Substitutions in a nanobody against an SCP2 domain-containing protein

The surface this nanobody covers on its target, an SCP2 domain-containing protein from Pseudomonadota, is made of helices near the two ends of the chain and their neighbouring loops. It mixes leucines and a methionine with charged and polar side chains.

Target sequence: MIEKLPELVNNNEALIRRGRWLNDVFLVEVGEIQYLVHVAAGRVECVETGPFVMPSWTFAIRGSEATWTRFWQSVPAPGDNDLFALRKTGEMTIEGNLKPFMANLIYVKEVLAMPRLLDDKT

Starting nanobody: EVQLLESGGGEVQPGGSLRLSCAASGFTFSDYYMSWYRQAPGKQREWVSTILPSGFTLYAESVKGRFTISRDNAKNTLYLQMSSLRAEDTAVYYCARITEDYDYDDLRFDKVWGQGTLVTVKP

A model of the two together, with the target as the first chain:
Amino acid sequence: MIEKLPELVNNNEALIRRGRWLNDVFLVEVGEIQYLVHVAAGRVECVETGPFVMPSWTFAIRGSEATWTRFWQSVPAPGDNDLFALRKTGEMTIEGNLKPFMANLIYVKEVLAMPRLLDDKT
Amino acid sequence: EVQLLESGGGEVQPGGSLRLSCAASGFTFSDYYMSWYRQAPGKQREWVSTILPSGFTLYAESVKGRFTISRDNAKNTLYLQMSSLRAEDTAVYYCARITEDYDYDDLRFDKVWGQGTLVTVKP
């Protein structure tokens, strides 16, 4: 899922343009597996898969495997589609330097939603 | 109105090849993500391959190097060229049209399905 982000994002020119101001590394945690997503001017340059020893990232988005499975459905249920709704229920955490996250919120939400294209449970 | 009709399935020996087709109508074919899925008996439907409107292609690891997705926008037809077929490739293959749907704060992917075509790889 997350490992395919370079292919999914970098072939969507509108999405790249929406993220043109983001130049950061953010962490995504799916259960016990961590990923570092490297963004340069809205392109996902690479995704590193853990385990990591003391990784460096600007902001992190964490959830259980079950939570991300609901989020990644092709058409997720209300509440399962929204990072802040999941944060409010304690099913996701969002931490670190939130300035670049909030400044690029639509981009980050859409990047994290791109794996919904590949969902096979419909 | 939207119609997807798969064809080209059949029986084949291991190592053989088949070419599946999906005739599309009722929409502007070139504007959409198009995908192949498959469902083996007793299993959940699984993703096989996607082709973007740009022509960029994505493959499941289980078929990478053996299957080739393509599209002919002039003929409104999606293709799946399957080679080096194995017994585990036996399934009903489905064509899907995928629509990006941008609601406020909600990117989702709506799917419209074809009827399927059976591929059987006999030992």

All structures here, and all verdicts on whether binding rises, falls or holds, come from computation rather than measurement. Numbering is sequential along each chain, with no antibody scheme, and residues are the binder's unless marked as the target's. Each variant is built on and compared with the reference, the best design so far.

1. Problem: Does Tyr33Trp + Leu58Met + Glu100Phe + Arg108Trp improve binding, or is it a liability? Solution: It's a predicted liability. Met58 adds target Leu8 and Phe100 reaches target Met114, but Trp108 only grazes target Val75, where arginine packed. Tyr37 and Phe109 also lose hydrogen bonds to the target backbone, which the new hydrophobic contacts apparently fail to offset.

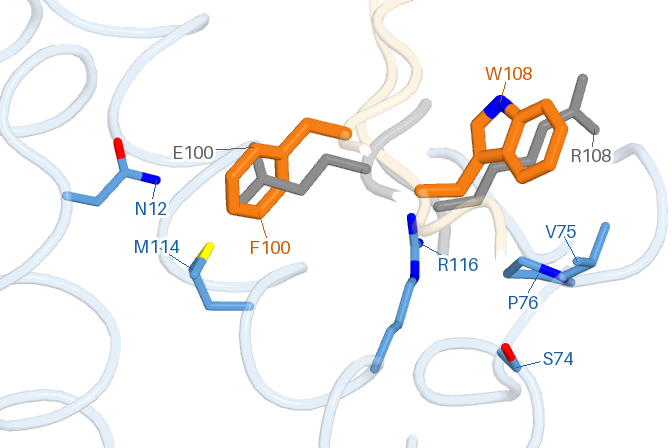
Arg108Trp and Glu100Phe with target Asn12, Val75 and Met114, with old side chains gray, new ones orange and target residues blue. These views use one predicted model apiece and draw its polar contacts as dashes; the text goes by what most predictions agree on, which may be fewer bonds.

2. Problem: What's the verdict on Phe56Tyr + Leu58Asn + Tyr102Arg + Arg108Phe? Solution: Very unfavourable, with far weaker predicted binding. The original side chains rest on target Glu7, Asn11, Glu110 and Val75. The variant cannot be placed reliably, so no new contacts tell us which substitution is responsible.

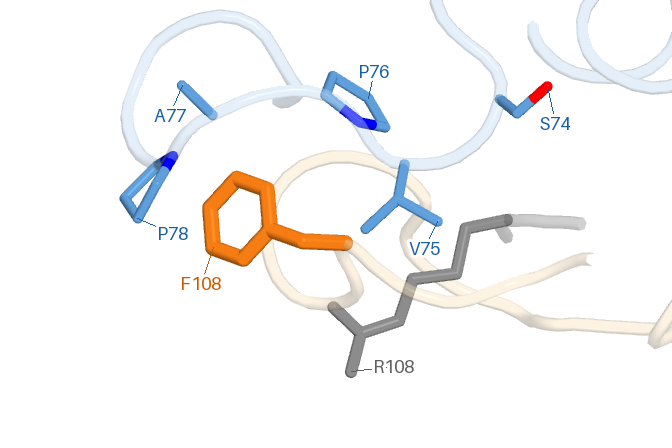
Arg108Phe laid onto the reference pose, beside target Ser74, Val75 and Pro76.

3. Problem: Would Ile98Val + Phe109Gly help or hurt the interaction? Solution: Hurt, and badly, in the prediction. In the reference, both residues press against target Leu117, and Phe109 also covers target Met114 and Arg116. No dependable complex emerges, plausibly because shortening one side chain and deleting the other hollows out a hydrophobic cluster.

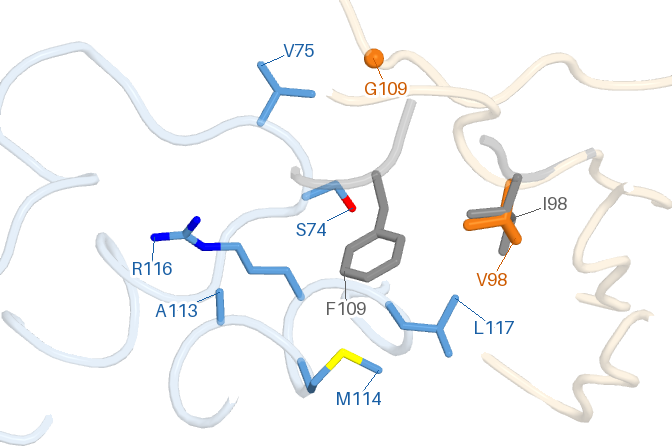
Phe109Gly and Ile98Val laid onto the reference pose, near target Met114, Arg116 and Leu117.

4. Problem: Does Tyr33Leu + Phe109Trp reduce affinity for the target? Solution: Yes, predicted affinity drops sharply. Both original rings touch target Leu117, and the variant's placement is uncertain. Since the replacements are hydrophobic too, this patch may demand a particular shape.

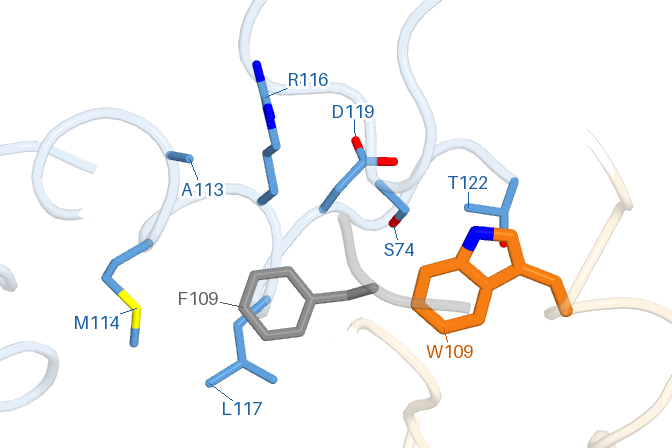
Phe109Trp laid onto the reference pose, among target Ser74, Met114, Arg116 and Leu117.

5. Problem: Suppose Phe56Gly were present. Would this nanobody become a poorer binder? Solution: No, it is predicted to be a better one. The ring lay against target Glu7 and Asn11, whereas glycine hardly reaches the latter. Its neighbours gain, however: Leu52 meets target Asn12, Leu58 meets target Leu8, and the Thr57 backbone hydrogen-bonds to target Asn11. Removing bulk may let this loop, CDR2, settle against the helix, although Tyr33, Tyr37 and Trp47 give up contacts. Gly56 is carried forward.

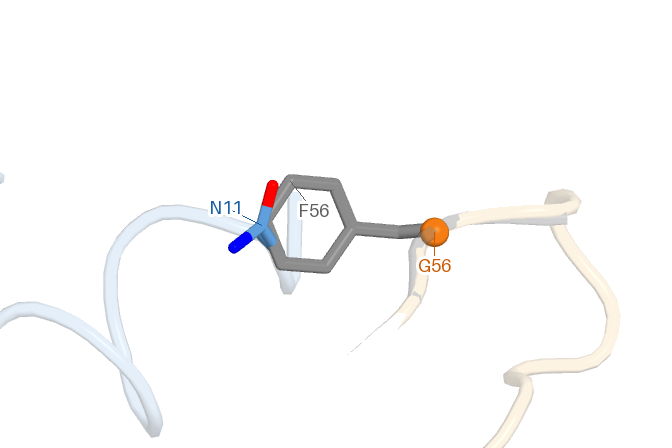
Phe56Gly beside target Asn11, with the old binder laid onto the new pose.

6. Problem: Is Ser35Ile + Asp103Ile + Leu107Val + Asp110Trp an improvement or a liability? Solution: A severe liability for modelled binding. In the reference, Leu107 sits on target Ala113, and the Asp103 and Leu107 backbones hydrogen-bond to target Asn81 and Arg116, respectively. Ser35 and Asp110 make little contact. Without a trustworthy structure of the variant, the cause stays open.

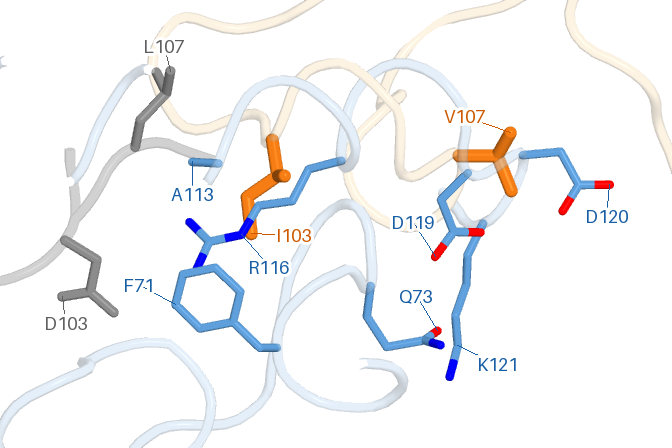
Leu107Val and Asp103Ile laid onto the reference pose, with target Ala113, Arg116 and Asp119.

7. Problem: What's the verdict on Asp110Glu? Solution: Unfavourable, with weaker computed binding. Either acid merely brushes target Val75. Tyr33 and Tyr37 recover their contacts, but Tyr102 and Asp103 lose hydrogen bonds to target Glu110 and Asn81, suggesting an indirect cost through the shape of CDR3.

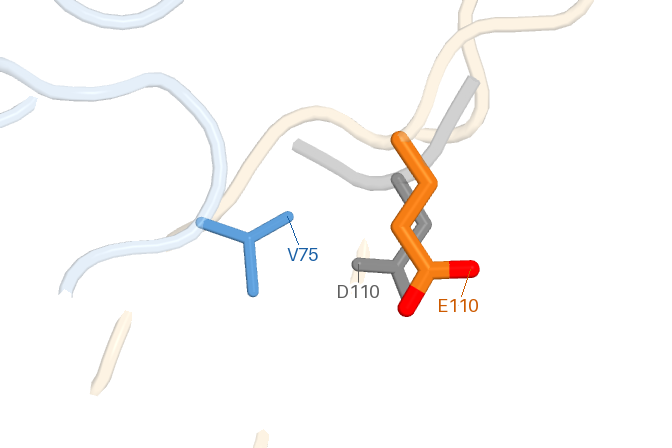
Asp110Glu beside target Val75.

8. Problem: Would Leu52Phe + Asp110Glu help or hurt? Solution: Help, according to the prediction. Leu52 touched target Asn12, while Phe52 lies against target Leu8 and Asn11. The binder's Glu110 makes no lasting contact. Because Asp110Glu alone fares worse against the same reference, the gain points to phenylalanine, whose broad ring probably covers the helix better. Both substitutions enter the reference.

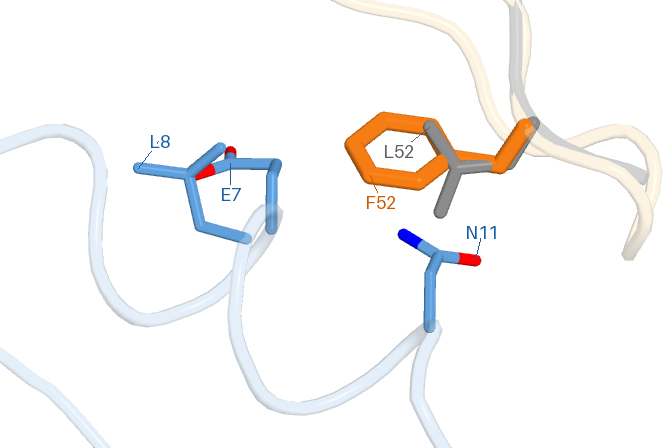
Leu52Phe with target Glu7, Leu8 and Asn11, the old binder laid onto the new pose.

9. Problem: Does Ser54Asn reduce affinity? Solution: No, it leaves predicted affinity about as is. Both side chains hydrogen-bond to target Asn11, and the extra packing that asparagine makes there seems to add little. The reference keeps serine.

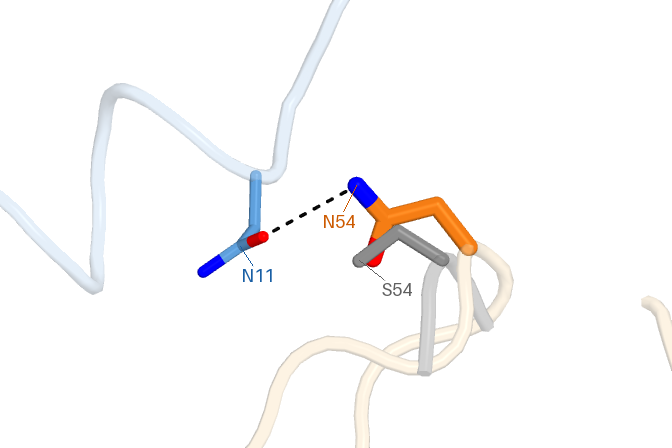
Ser54Asn beside target Asn11.

10. Problem: Suppose Asp103Tyr were present. Would binding be poorer? Solution: No, it is expected to be about as good as before. Neither residue steadily touches the target, which may explain why such different chemistry is tolerated. Tyr37 loses its packing against target Asp119, and the reference stands.

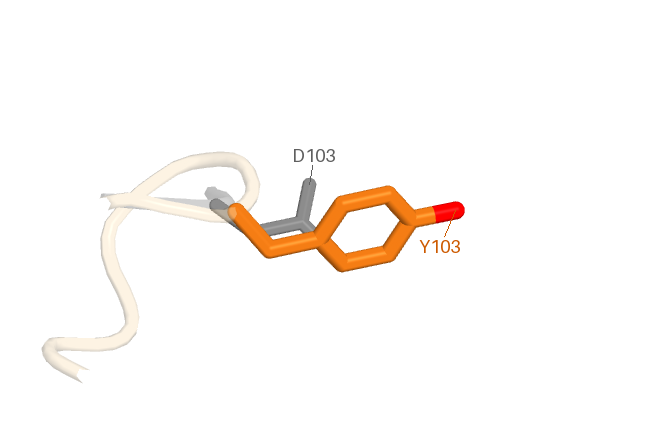
Asp103Tyr, with no target residue close enough to draw.

11. Problem: Does Ser54Asn + Leu58Ile + Asp103Tyr + Glu110Asp improve binding, or is it a liability? Solution: Neither; it's computed to be neutral. Ile58 keeps leucine's contacts with target Lys4, Glu7 and Leu8 but lets go of target Leu118. Meanwhile Phe52 gains target Leu117 as Thr50 loses it. These small exchanges appear to balance, and none is adopted.

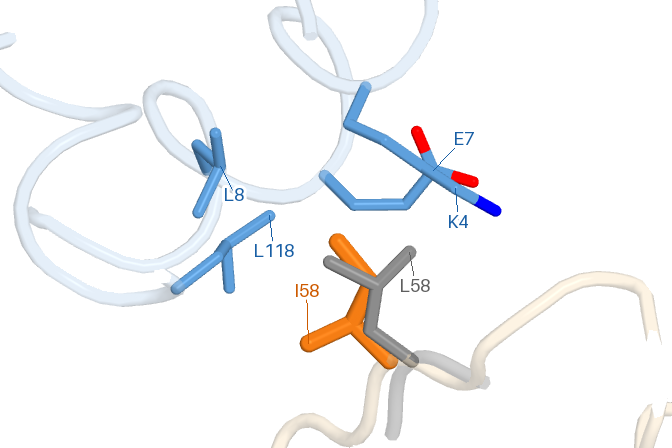
Leu58Ile among target Lys4, Glu7, Leu8 and Leu118.

12. Problem: What's the verdict on Phe52Met? Solution: Strongly unfavourable, with much weaker predicted binding. Methionine keeps target Asn11 but loses target Leu8. Nearby, Ser54 loses its hydrogen bond and Leu58 leaves target Lys4. A flexible chain seems unable to brace CDR2 as the flat ring does, which also fits phenylalanine's advantage over leucine.

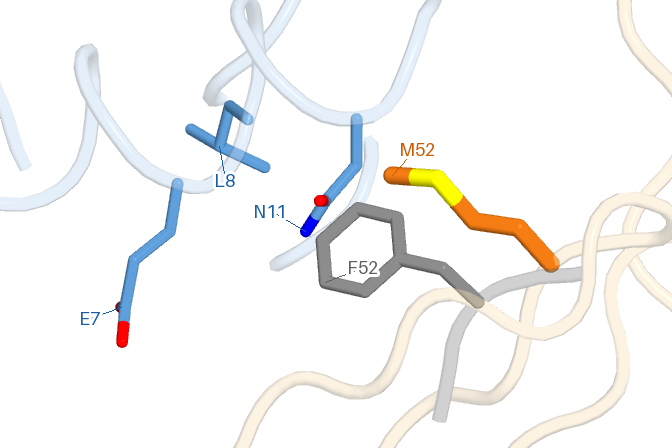
Phe52Met with target Glu7, Leu8 and Asn11.

13. Problem: Would Gly56Ala + Ile98Leu + Asp106Glu + Phe109Tyr help or hurt? Solution: It is predicted to hurt greatly. In the reference, Asp106 forms a salt bridge with target Arg116 and a hydrogen bond with target Asn81, while Ile98 and Phe109 share target Leu117. Each substitution looks conservative, yet together they leave no credible binding geometry, and we cannot single one out.

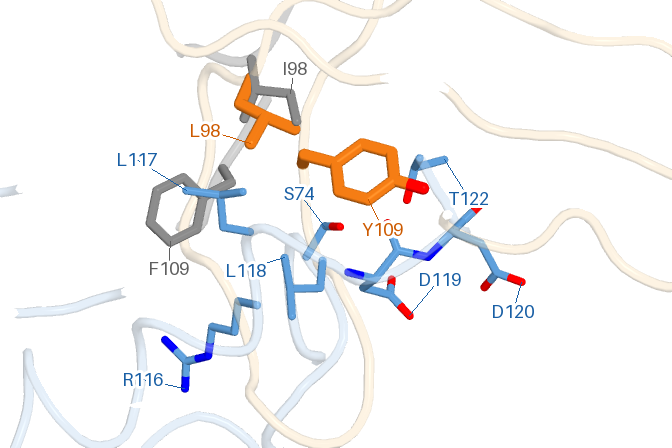
Phe109Tyr and Ile98Leu laid onto the reference pose, near target Ser74, Arg116 and Leu117.

14. Problem: Does Asp105Phe + Asp106Phe + Leu107Ile + Phe109Tyr reduce affinity? Solution: Yes, it lowers modelled affinity. Phe106 touches target Asn81 and Asp82 but cannot make aspartate's salt bridge or hydrogen bond. Ile107 loses target Glu110, Tyr109 loses target Met114, and Phe105 finds no stable partner. Both polar and packing losses may contribute.

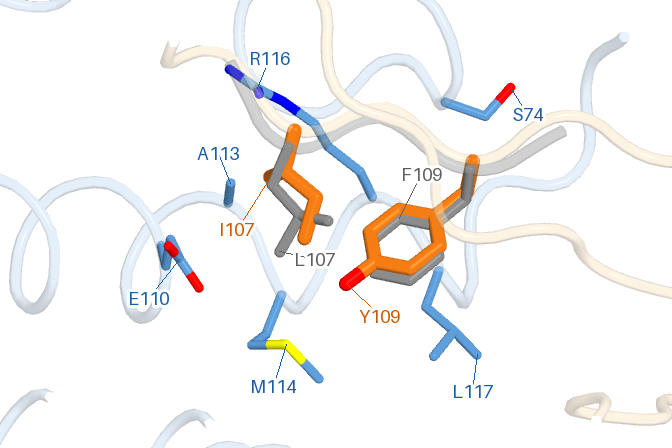
Phe109Tyr and Leu107Ile with target Glu110, Ala113, Met114 and Arg116.

15. Problem: Suppose Thr50Tyr + Phe52Met + Tyr102His + Leu107His were present. Would the binder be poorer? Solution: Yes, far poorer by prediction. The original residues cover target Leu8, Asn11, Glu110, Ala113 and Leu117, and the variant has no convincing placement. Phe52Met is already very costly alone, so we learn little about its companions.

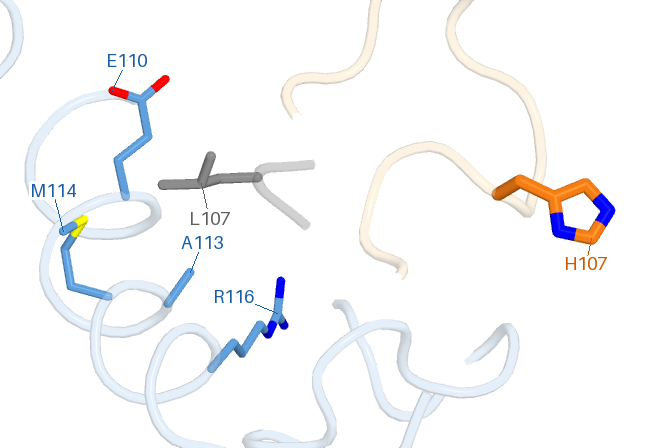
Leu107His laid onto the reference pose, beside target Glu110, Ala113, Met114 and Arg116.

16. Problem: Does Ser54Asn + Leu58Val + Glu100Ala + Asp101Thr improve binding, or is it a liability? Solution: It improves predicted binding. Asn54 hydrogen-bonds to the backbone of target Asn11, and Val58 keeps target Lys4 and Glu7 while releasing target Leu8 and Leu118. Ala100 gives up a hydrogen bond to target Asn12, and position 101 still makes no steady contact. The benefit may lie elsewhere: Phe52 reaches target Leu117, Lys64 forms a salt bridge with target Glu7, and the Phe109 backbone gains a hydrogen bond to target Ser74. No single substitution can take the credit, and all are carried forward.

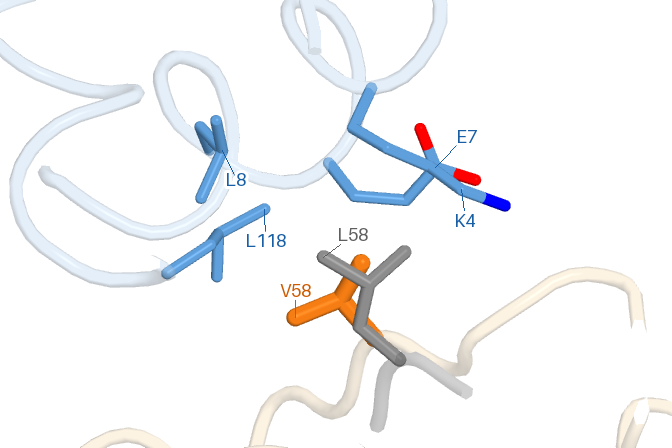
Leu58Val among target Lys4, Glu7, Leu8 and Leu118.

17. Problem: What's the verdict on Tyr33Trp + Asn54Leu + Asp105Glu + Arg108Lys? Solution: Very unfavourable, with far weaker computed binding. Trp33 adds target Met114, and Glu105 preserves a salt bridge with target Lys109. But Leu54 trades a hydrogen bond for contact with target Glu13, Lys108 only skims target Val75, and Tyr37 parts from target Asp119 and Asp120. Extra packing in the middle may come at the expense of the edges.

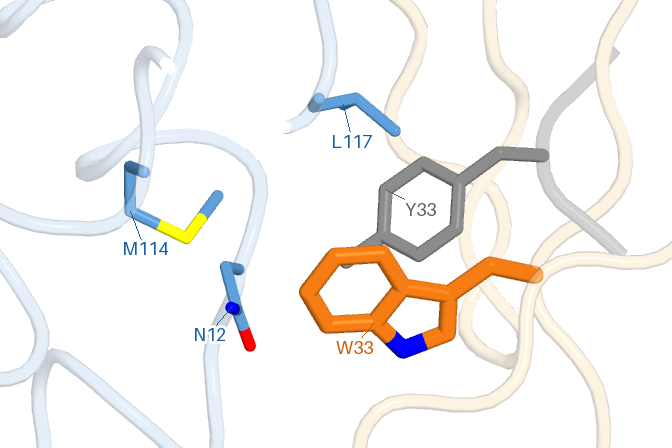
Tyr33Trp with target Asn12, Met114 and Leu117.

18. Problem: Would Phe52Thr + Gly56His + Asp106Ser + Arg108Gln help or hurt? Solution: Hurt, as modelled. Thr52 loses all the ring's contacts, and Ser106 offers target Arg116 a hydrogen bond in place of a salt bridge. His56 leans on target Asn11 and Gln108 retains target Val75, apparently too little to compensate.

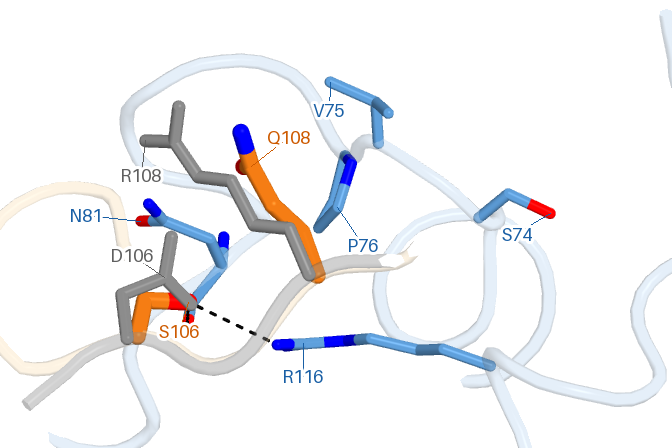
Asp106Ser and Arg108Gln with target Val75, Asn81 and Arg116.

The best design overall is variant 16, which differs from the start by Leu52Phe + Ser54Asn + Phe56Gly + Leu58Val + Glu100Ala + Asp101Thr + Asp110Glu. It is predicted to bind far better than the start, with a confidently modelled interface.

Final nanobody: EVQLLESGGGEVQPGGSLRLSCAASGFTFSDYYMSWYRQAPGKQREWVSTIFPNGGTVYAESVKGRFTISRDNAKNTLYLQMSSLRAEDTAVYYCARITATYDYDDLRFEKVWGQGTLVTVKP

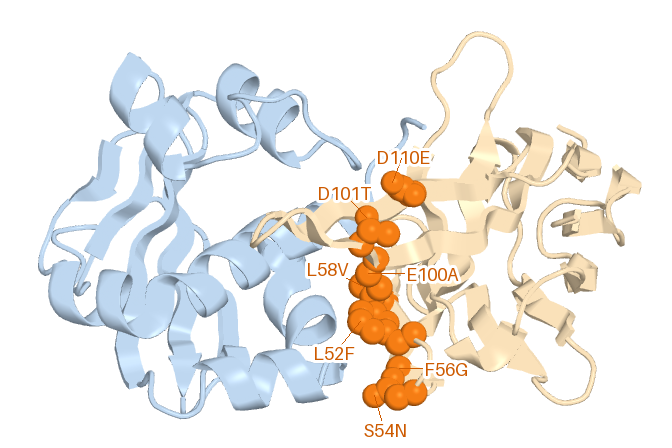
The whole final complex, with the target pale blue, the binder pale orange and side chains that differ from the start as orange spheres.

What, then, does this target want? Against its first helix, the predictions favour an aromatic ring at binder position 52, covering target Leu8 and Asn11, and glycine at 56. These are the best isolated gains. Beside them, they favour a small hydrogen-bonding residue at 54 and an aliphatic one at 58.

Around target Leu117, the favoured design clusters Tyr33, Thr50, Phe52, Ile98 and Phe109, with Leu107 on target Ala113 nearby. Polar contacts surround this core: Asp106 pairs with target Arg116, Asp105 with target Lys109 and Lys64 with target Glu7, while Tyr37 hydrogen-bonds to the backbone of target Asp119. Support here comes from contacts and combined substitutions, so individual requirements are less certain.

The predictions argue against removing the ring at 52, restoring bulk at 56, reshaping 98 and 109, or giving up the aspartate at 106. Position 103, off the interface, tolerates tyrosine, but added hydrophobic contact tends not to pay when it comes with the loss of established hydrogen bonds and salt bridges.